A glutamate on a helix of the target, a pentapeptide repeat-containing protein from Streptomyces, is the polar landmark of the site discussed here. Serines in the first loop of the starting nanobody form hydrogen bonds with it, while much of the remaining interface rests on small aliphatic side chains.

Target sequence: MTDRYVEAIKLLASDRTVERLGGIYALERIMRDSPKDHLTVVEVLASFIREHTLVATDEEEPLQSDHHPTEPVQAALTVLGRRPIAHEPFRIDLRGTDLRGADLKQARLDRVRLGSARLDGSDLTEARLEDAWLQETRLEGVWLDRAYLSAANLRAANLRGASLVDANLAQAKLIGTDLSTAHGCTTEQIQAAAVLDESTKLPAVE

Starting nanobody: QVQLQESGGGLVQAGGSLRLSCAASGNPSSYFLMGWYRQAPGKEREFVAAIFRDGDAYYADSVKGRFTISRDNAKNTVYLQMNSLKPEDTAVYYCASLLSGYWGQGTQVTVSS

The two are predicted to dock like this:
Amino acid sequence: MTDRYVEAIKLLASDRTVERLGGIYALERIMRDSPKDHLTVVEVLASFIREHTLVATDEEEPLQSDHHPTEPVQAALTVLGRRPIAHEPFRIDLRGTDLRGADLKQARLDRVRLGSARLDGSDLTEARLEDAWLQETRLEGVWLDRAYLSAANLRAANLRGASLVDANLAQAKLIGTDLSTAHGCTTEQIQAAAVLDESTKLPAVE
Amino acid sequence: QVQLQESGGGLVQAGGSLRLSCAASGNPSSYFLMGWYRQAPGKEREFVAAIFRDGDAYYADSVKGRFTISRDNAKNTVYLQMNSLKPEDTAVYYCASLLSGYWGQGTQVTVSS
Repeated sequence: MTDRYVEAIKLLASDRTVERLGGIYALERIMRDSPKDHLTVVEVLASFIREHTLVATDEEEPLQSDHHPTEPVQAALTVLGRRPIAHEPFRIDLRGTDLRGADLKQARLDRVRLGSARLDGSDLTEARLEDAWLQETRLEGVWLDRAYLSAANLRAANLRGASLVDANLAQAKLIGTDLSTAHGCTTEQIQAAAVLDESTKLPAVE
Repeated sequence: QVQLQESGGGLVQAGGSLRLSCAASGNPSSYFLMGWYRQAPGKEREFVAAIFRDGDAYYADSVKGRFTISRDNAKNTVYLQMNSLKPEDTAVYYCASLLSGYWGQGTQVTVSS
């Protein structure tokens, strides 16, 4: 029966926030109950996020401490971040999305494509970002305490003001990355763990 | 941004057929899940059909077996083939990009008895 998909689609198409939230959680239920539907639900959620958050790339907006995703976008991120473990033959595509202030604590975002996304002020505490593609991502003031960033591609990412207490940066690619005002890690810790060059901006010497 | 333009509406006798088209422009990622809704006078907008980019299609019970949604991804166009039309199918039909919330302006379908 495909009735559950029809109901979820009808809810997502609503202009009412409560119904969109219902649709997102209905898709989570389908994903958990029906492993064959996992990949489709993941793509629907990623597409929903992209459609509601695409960023104009040539304008800098002032950093605002209270910016956050809309409730349906946050719900979609939450559902993606806690999805069941399953074989995914693709990378979830969130390139160029505006995710400032998102709550992504403990989110499973390994291998995700986040290139050119804006995550300023988001909470990625304990998030799993192993092998994630974060090229040119804006991460100003982000919380990355205890996050798993091993082998993540952070080339040219902006991490000014980020908190990196106990973050795992083993083999992270930091070429061109701006860590100049990041905290919770030392230059020596970064140099010992990650891949960098002379273009990398490191935190002040302690 | 997505712009959606419907066409193909009109007046038809009961038992007849019409084919609606929806041309979409703008960001291709917005075409992942496209669909049709309809609204009769004095009634709430109701779901008719939806189609994923890969061609998987879903229908309201009231139109199953009579309506077929299809798409041409090269032209960014979605179609609704409406057969065995009934007076109850009279409505304004709206094309939508369902995940983005963009809607067309609608096309009138009138089925005379």

Numbering runs sequentially along each chain, without an antibody scheme, which makes this glutamate Glu51. All structures and binding effects described here are computed predictions, not laboratory measurements. Each mutant is made from, and compared with, the best design so far, called the template.

## S29N in CDR1

The binder's Ser29 forms a hydrogen bond with target Glu51, and S29N exchanges its hydroxyl for an amide. Predicted binding is about level with the template, which keeps its serine. Asn29 only grazes Glu51, suggesting that the original bond contributes little.

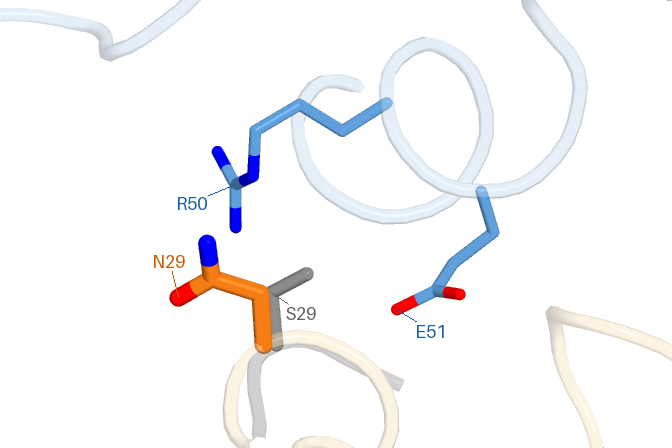
S29N near target Arg50 and Glu51, with the old side chain gray, the new one orange and target residues blue. The close-ups each come from a single predicted structure, whose polar contacts are dashed; the text follows the consensus of the predictions, so the two can differ.

## Y58N in CDR2

Binder Tyr58 lies against Tyr5, Val6 and Ile9 of the target. Carrying Y58N, the binder is expected to attach less firmly, and the change is dropped. The mutant has no reliably modelled position, but a short polar amide probably cannot cover this hydrophobic patch as a ring does.

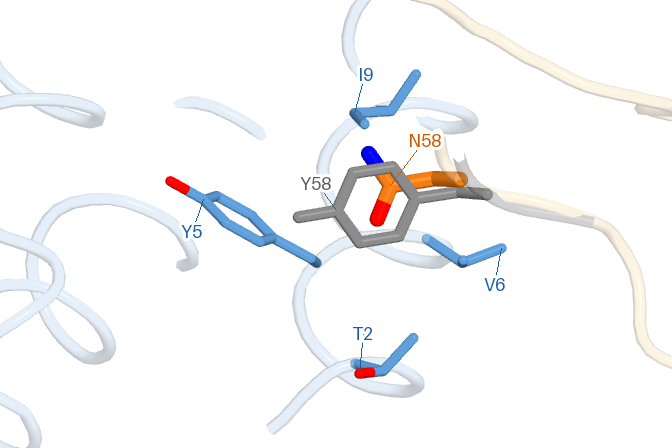
Y58N beside target Tyr5, Val6 and Ile9.

## Y58D in CDR2

Y58D replaces the same ring, over target Tyr5, Val6 and Ile9, with a carboxylate. With it in place, the binder is predicted to bind worse, so Tyr58 stays. The new contacts are uncertain. Aspartate presumably gives up packing surface and adds a charge that is costly to withdraw from water.

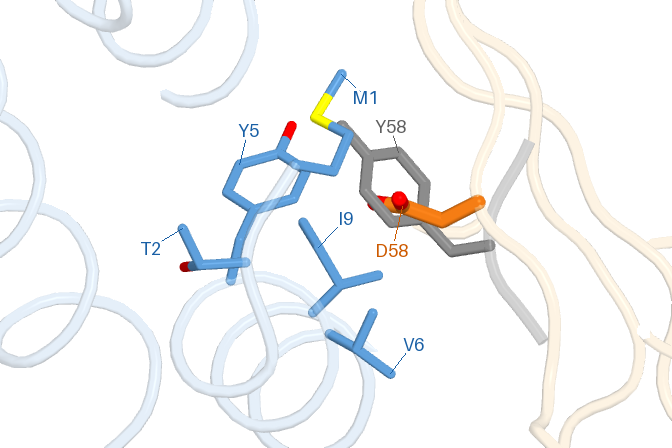
Y58D with target residues including Thr2, Tyr5, Val6 and Ile9.

## R53Y in CDR2

Binder Arg53 forms a salt bridge with target Glu43, and R53Y substitutes a neutral aromatic ring. The computed result is no real difference in affinity, and the template is retained. Tyr53 finds no lasting partner on the target. The salt bridge therefore seems dispensable, as ion pairs often are when water competes for both charges.

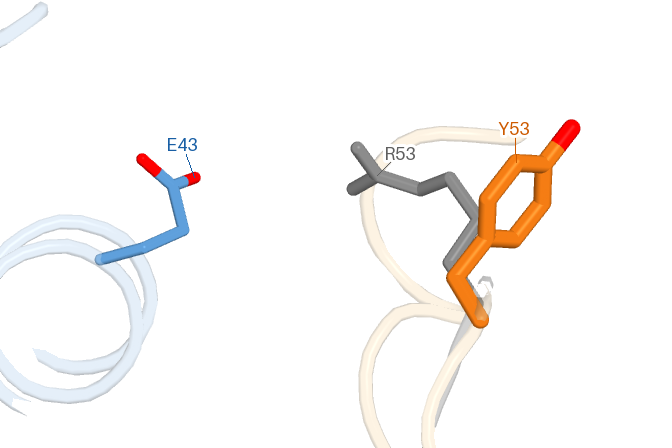
R53Y and target Glu43.

## L33F in CDR1

L33F enlarges the binder's Leu33, which rests on target Ile9. The prediction is that this diminishes binding, and leucine is kept. No dependable arrangement of the complex emerges. Both residues are hydrophobic, so the likely difficulty is the size or rigidity of the ring.

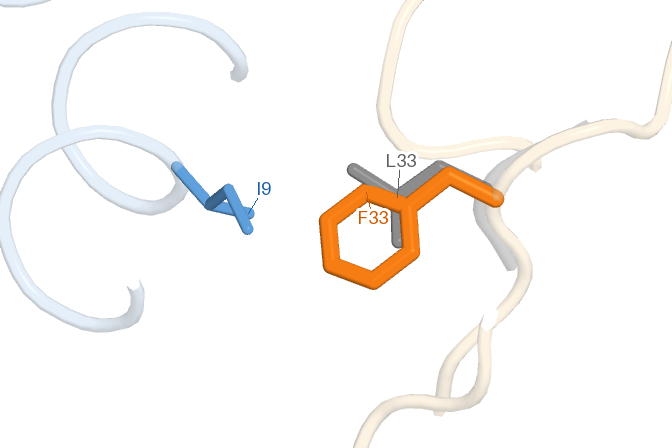
L33F next to target Ile9.

## L98Y in CDR3

Binder Leu98 makes only glancing contact with target Ile9, Leu12 and Ala13. The L98Y form is predicted to grip less tightly and is set aside. Its placement on the target is unresolved. Light contact need not imply spare room, and tyrosine may be too bulky or too polar for this spot.

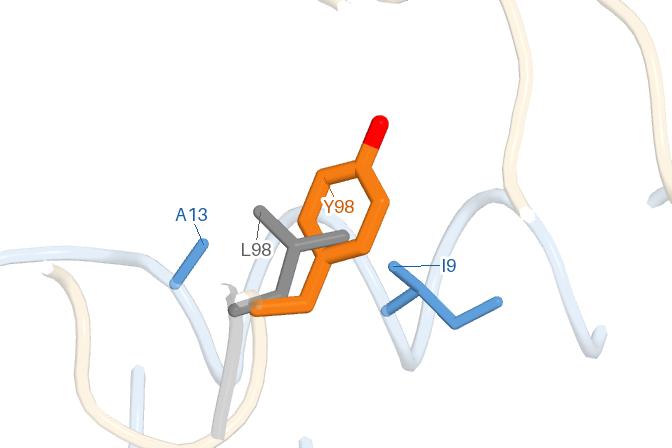
L98Y near target Ile9 and Ala13.

## Y58W in CDR2

Y58W puts a larger aromatic group where binder Tyr58 meets target Tyr5, Val6 and Ile9. Modelled binding is down against the template, which stays as it is. The indole's contacts cannot be assigned with confidence. Since asparagine, aspartate and tryptophan all fall short, the patch appears to suit a ring of about tyrosine's dimensions.

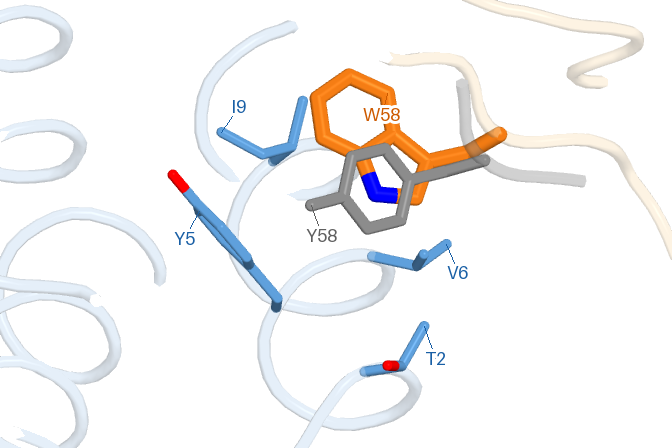
Y58W alongside target Tyr5, Val6 and Ile9.

## F32Y in CDR1

F32Y adds a hydroxyl to binder Phe32, which sits against target Glu43 and Val44. Carrying this change, the binder is predicted to attach more firmly, and the mutant becomes the template.

Tyr32 preserves that packing, extends it to target Ser47 and forms a hydrogen bond with Glu43. Elsewhere, the backbone of binder Ser100 gains a hydrogen bond to target Glu51, binder Ser30 loses its own, and binder Tyr58 slips off target Val6. A ring with a polar tip plausibly matches this mixed surface, although the surrounding adjustments may also contribute.

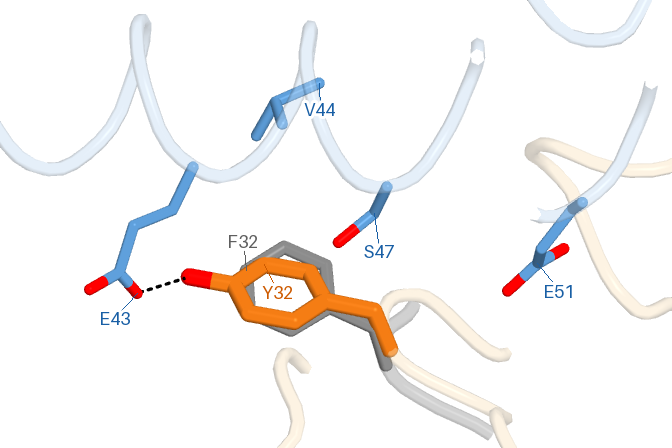
F32Y among target Glu43, Val44, Ser47 and Glu51.

## S100Y in CDR3

Binder Ser100 nestles against target Glu51 and bonds to it through the backbone. With S100Y in place, predicted binding is far worse, and serine remains. The mutant cannot be positioned reliably. A backbone hydrogen bond requires a close approach, which a bulky ring may prevent.

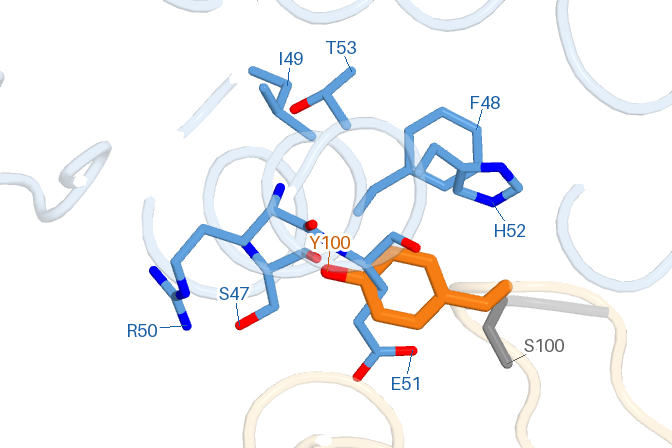
S100Y laid onto the template's pose, with the target stretch from Ser47 to Thr53.

## A50K in CDR2

The methyl group of binder Ala50 touches target Ile9, and A50K replaces it with a long, charged chain. The computed outcome is a large loss of affinity, so the change is discarded. There is no trustworthy structure to inspect, but lysine would probably crowd the interface and bring its charge against a nonpolar surface.

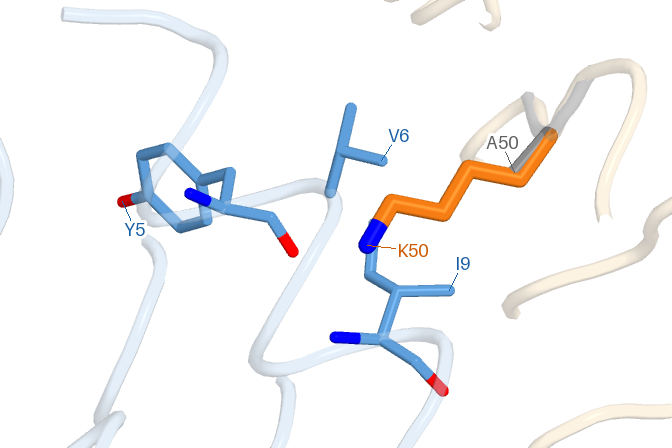
A50K superimposed on the template's pose, near target Tyr5, Val6 and Ile9.

## S30F in CDR1

In the current template, binder Ser30 merely brushes target Glu51. S30F, which installs a large nonpolar ring, is estimated to boost binding, and it joins F32Y in the template. Phe30 lies against Glu51. Glutamate has methylene groups beneath its charged tip, and the ring may profit from covering them.

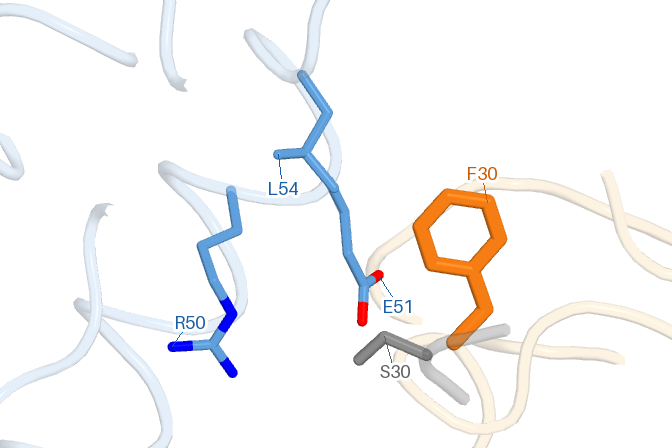
S30F with target Arg50, Glu51 and Leu54.

## L99K in CDR3

Binder Leu99 sits among target Leu12, Val44, Ser47 and Glu51, with a backbone hydrogen bond to His52. The L99K form is expected to grip far less tightly and is not kept. No convincing bound arrangement is found. Burying an ammonium group in this largely hydrophobic hollow probably costs more than nearby Glu51 could repay.

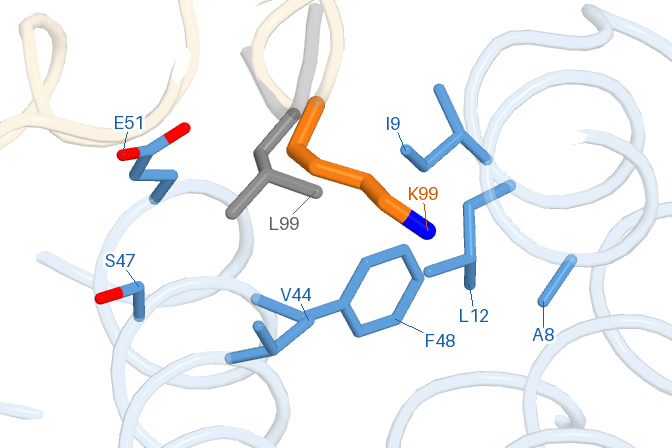
L99K overlaid on the template's pose, amid target Leu12, Val44, Ser47, Phe48 and Glu51.

## F52S in CDR2

Binder Phe52 contacts target Ile9, Thr40 and Val44, and F52S reduces it to a small polar residue. Predicted binding is sharply up, and this mutant becomes the template.

Ser52 has no persistent contact with the target. Binder Tyr32 gains a backbone hydrogen bond with target Glu51, while binder Ala50 parts from target Ile9. These contacts alone do not explain so large a gain. Possibly the phenyl ring acts as a wedge, and removing it lets the neighbouring loops settle.

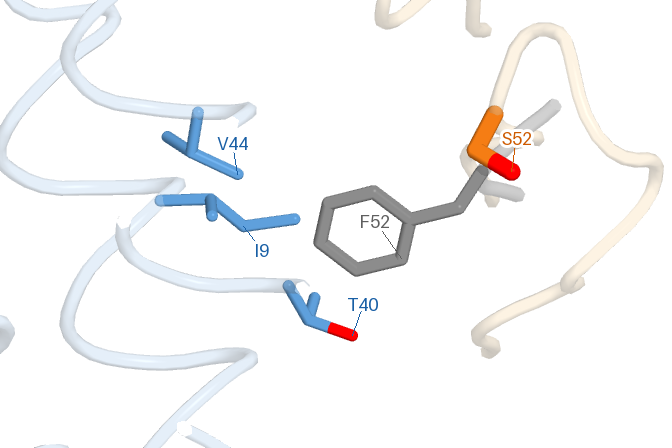
F52S facing target Ile9, Thr40 and Val44.

## L99I in CDR3

Binder Leu99 now touches target Leu12, Val44, Ser47 and Phe48, and retains its backbone bond to His52. L99I moves the side chain's branch point nearer the backbone. The prediction is a large loss of affinity, so leucine stays.

Ile99 keeps the His52 bond and the contacts with Ser47 and Phe48, and it meets Glu51, but it no longer reaches Leu12 or Val44. Taken with the lysine mutant, this suggests that the hollow requires both a nonpolar side chain and leucine's forked tip.

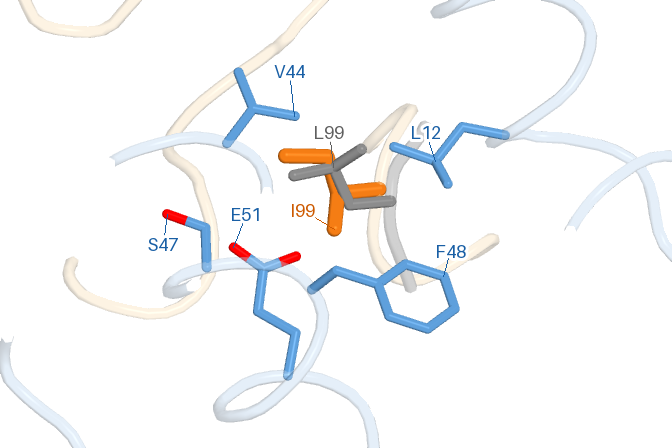
L99I among target Leu12, Val44, Ser47, Phe48 and Glu51.

## Y32S in CDR1

In this template, binder Tyr32 spans target Glu43, Val44 and Ser47 and has a backbone hydrogen bond with Glu51. With Y32S in place, the binder is modelled to bind far worse, and tyrosine is retained. The serine's contacts cannot be established. Considering phenylalanine as well, the hydroxyl seems useful when an aromatic ring carries it and supplies the packing.

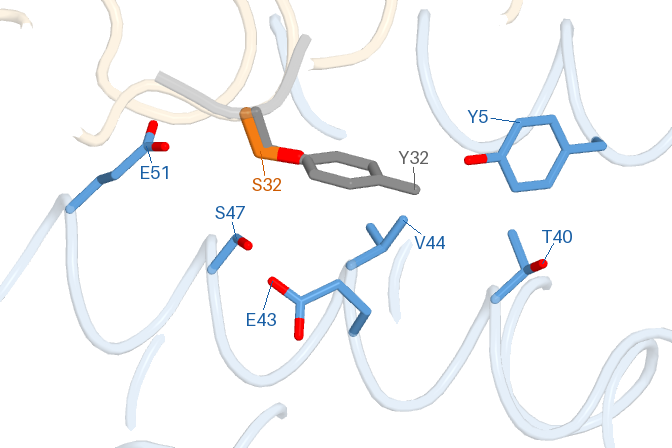
Y32S with target residues including Glu43, Val44, Ser47 and Glu51.

## The resulting design

The best design carries S30F, F32Y and F52S. It is predicted to bind far better than the starting nanobody, and its interface is modelled with confidence.

Final sequence: QVQLQESGGGLVQAGGSLRLSCAASGNPSFYYLMGWYRQAPGKEREFVAAISRDGDAYYADSVKGRFTISRDNAKNTVYLQMNSLKPEDTAVYYCASLLSGYWGQGTQVTVSS

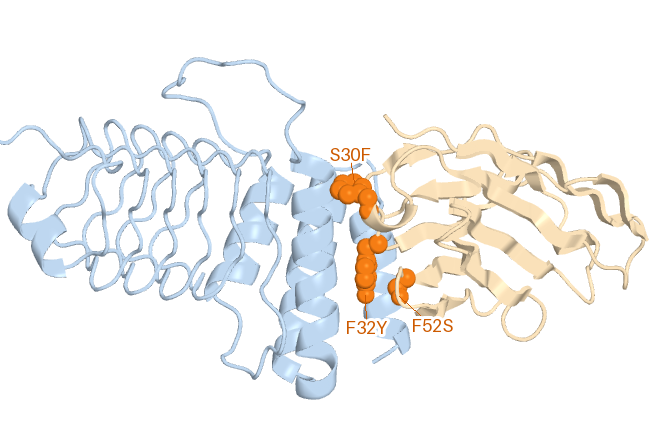
The whole final complex, with the target pale blue, the binder pale orange and the side chains changed by S30F, F32Y and F52S as orange spheres.

The predictions favor a binder anchored by Leu99 and Tyr32. The leucine reaches target Leu12, Val44 and Phe48, and the tyrosine lies across Glu43, Val44 and Ser47. Around target Glu51, they favor phenylalanine at binder position 30 and a small serine at 100, with backbone hydrogen bonds securing Glu51 and His52. Along the target helix bearing Tyr5, Ile9 and Ala13, the preferred binder residues among those tried are tyrosine at 58 and leucine at 33 and 98.

Binder positions 50 and 52 fare better with small side chains, whereas 29 and 53 each tolerate the loss of a polar contact. The changes to avoid, on these predictions, are lysine at 50 or 99, isoleucine at 99, short polar residues at 32 or 58, and added aromatic bulk at 33, 58, 98 or 100.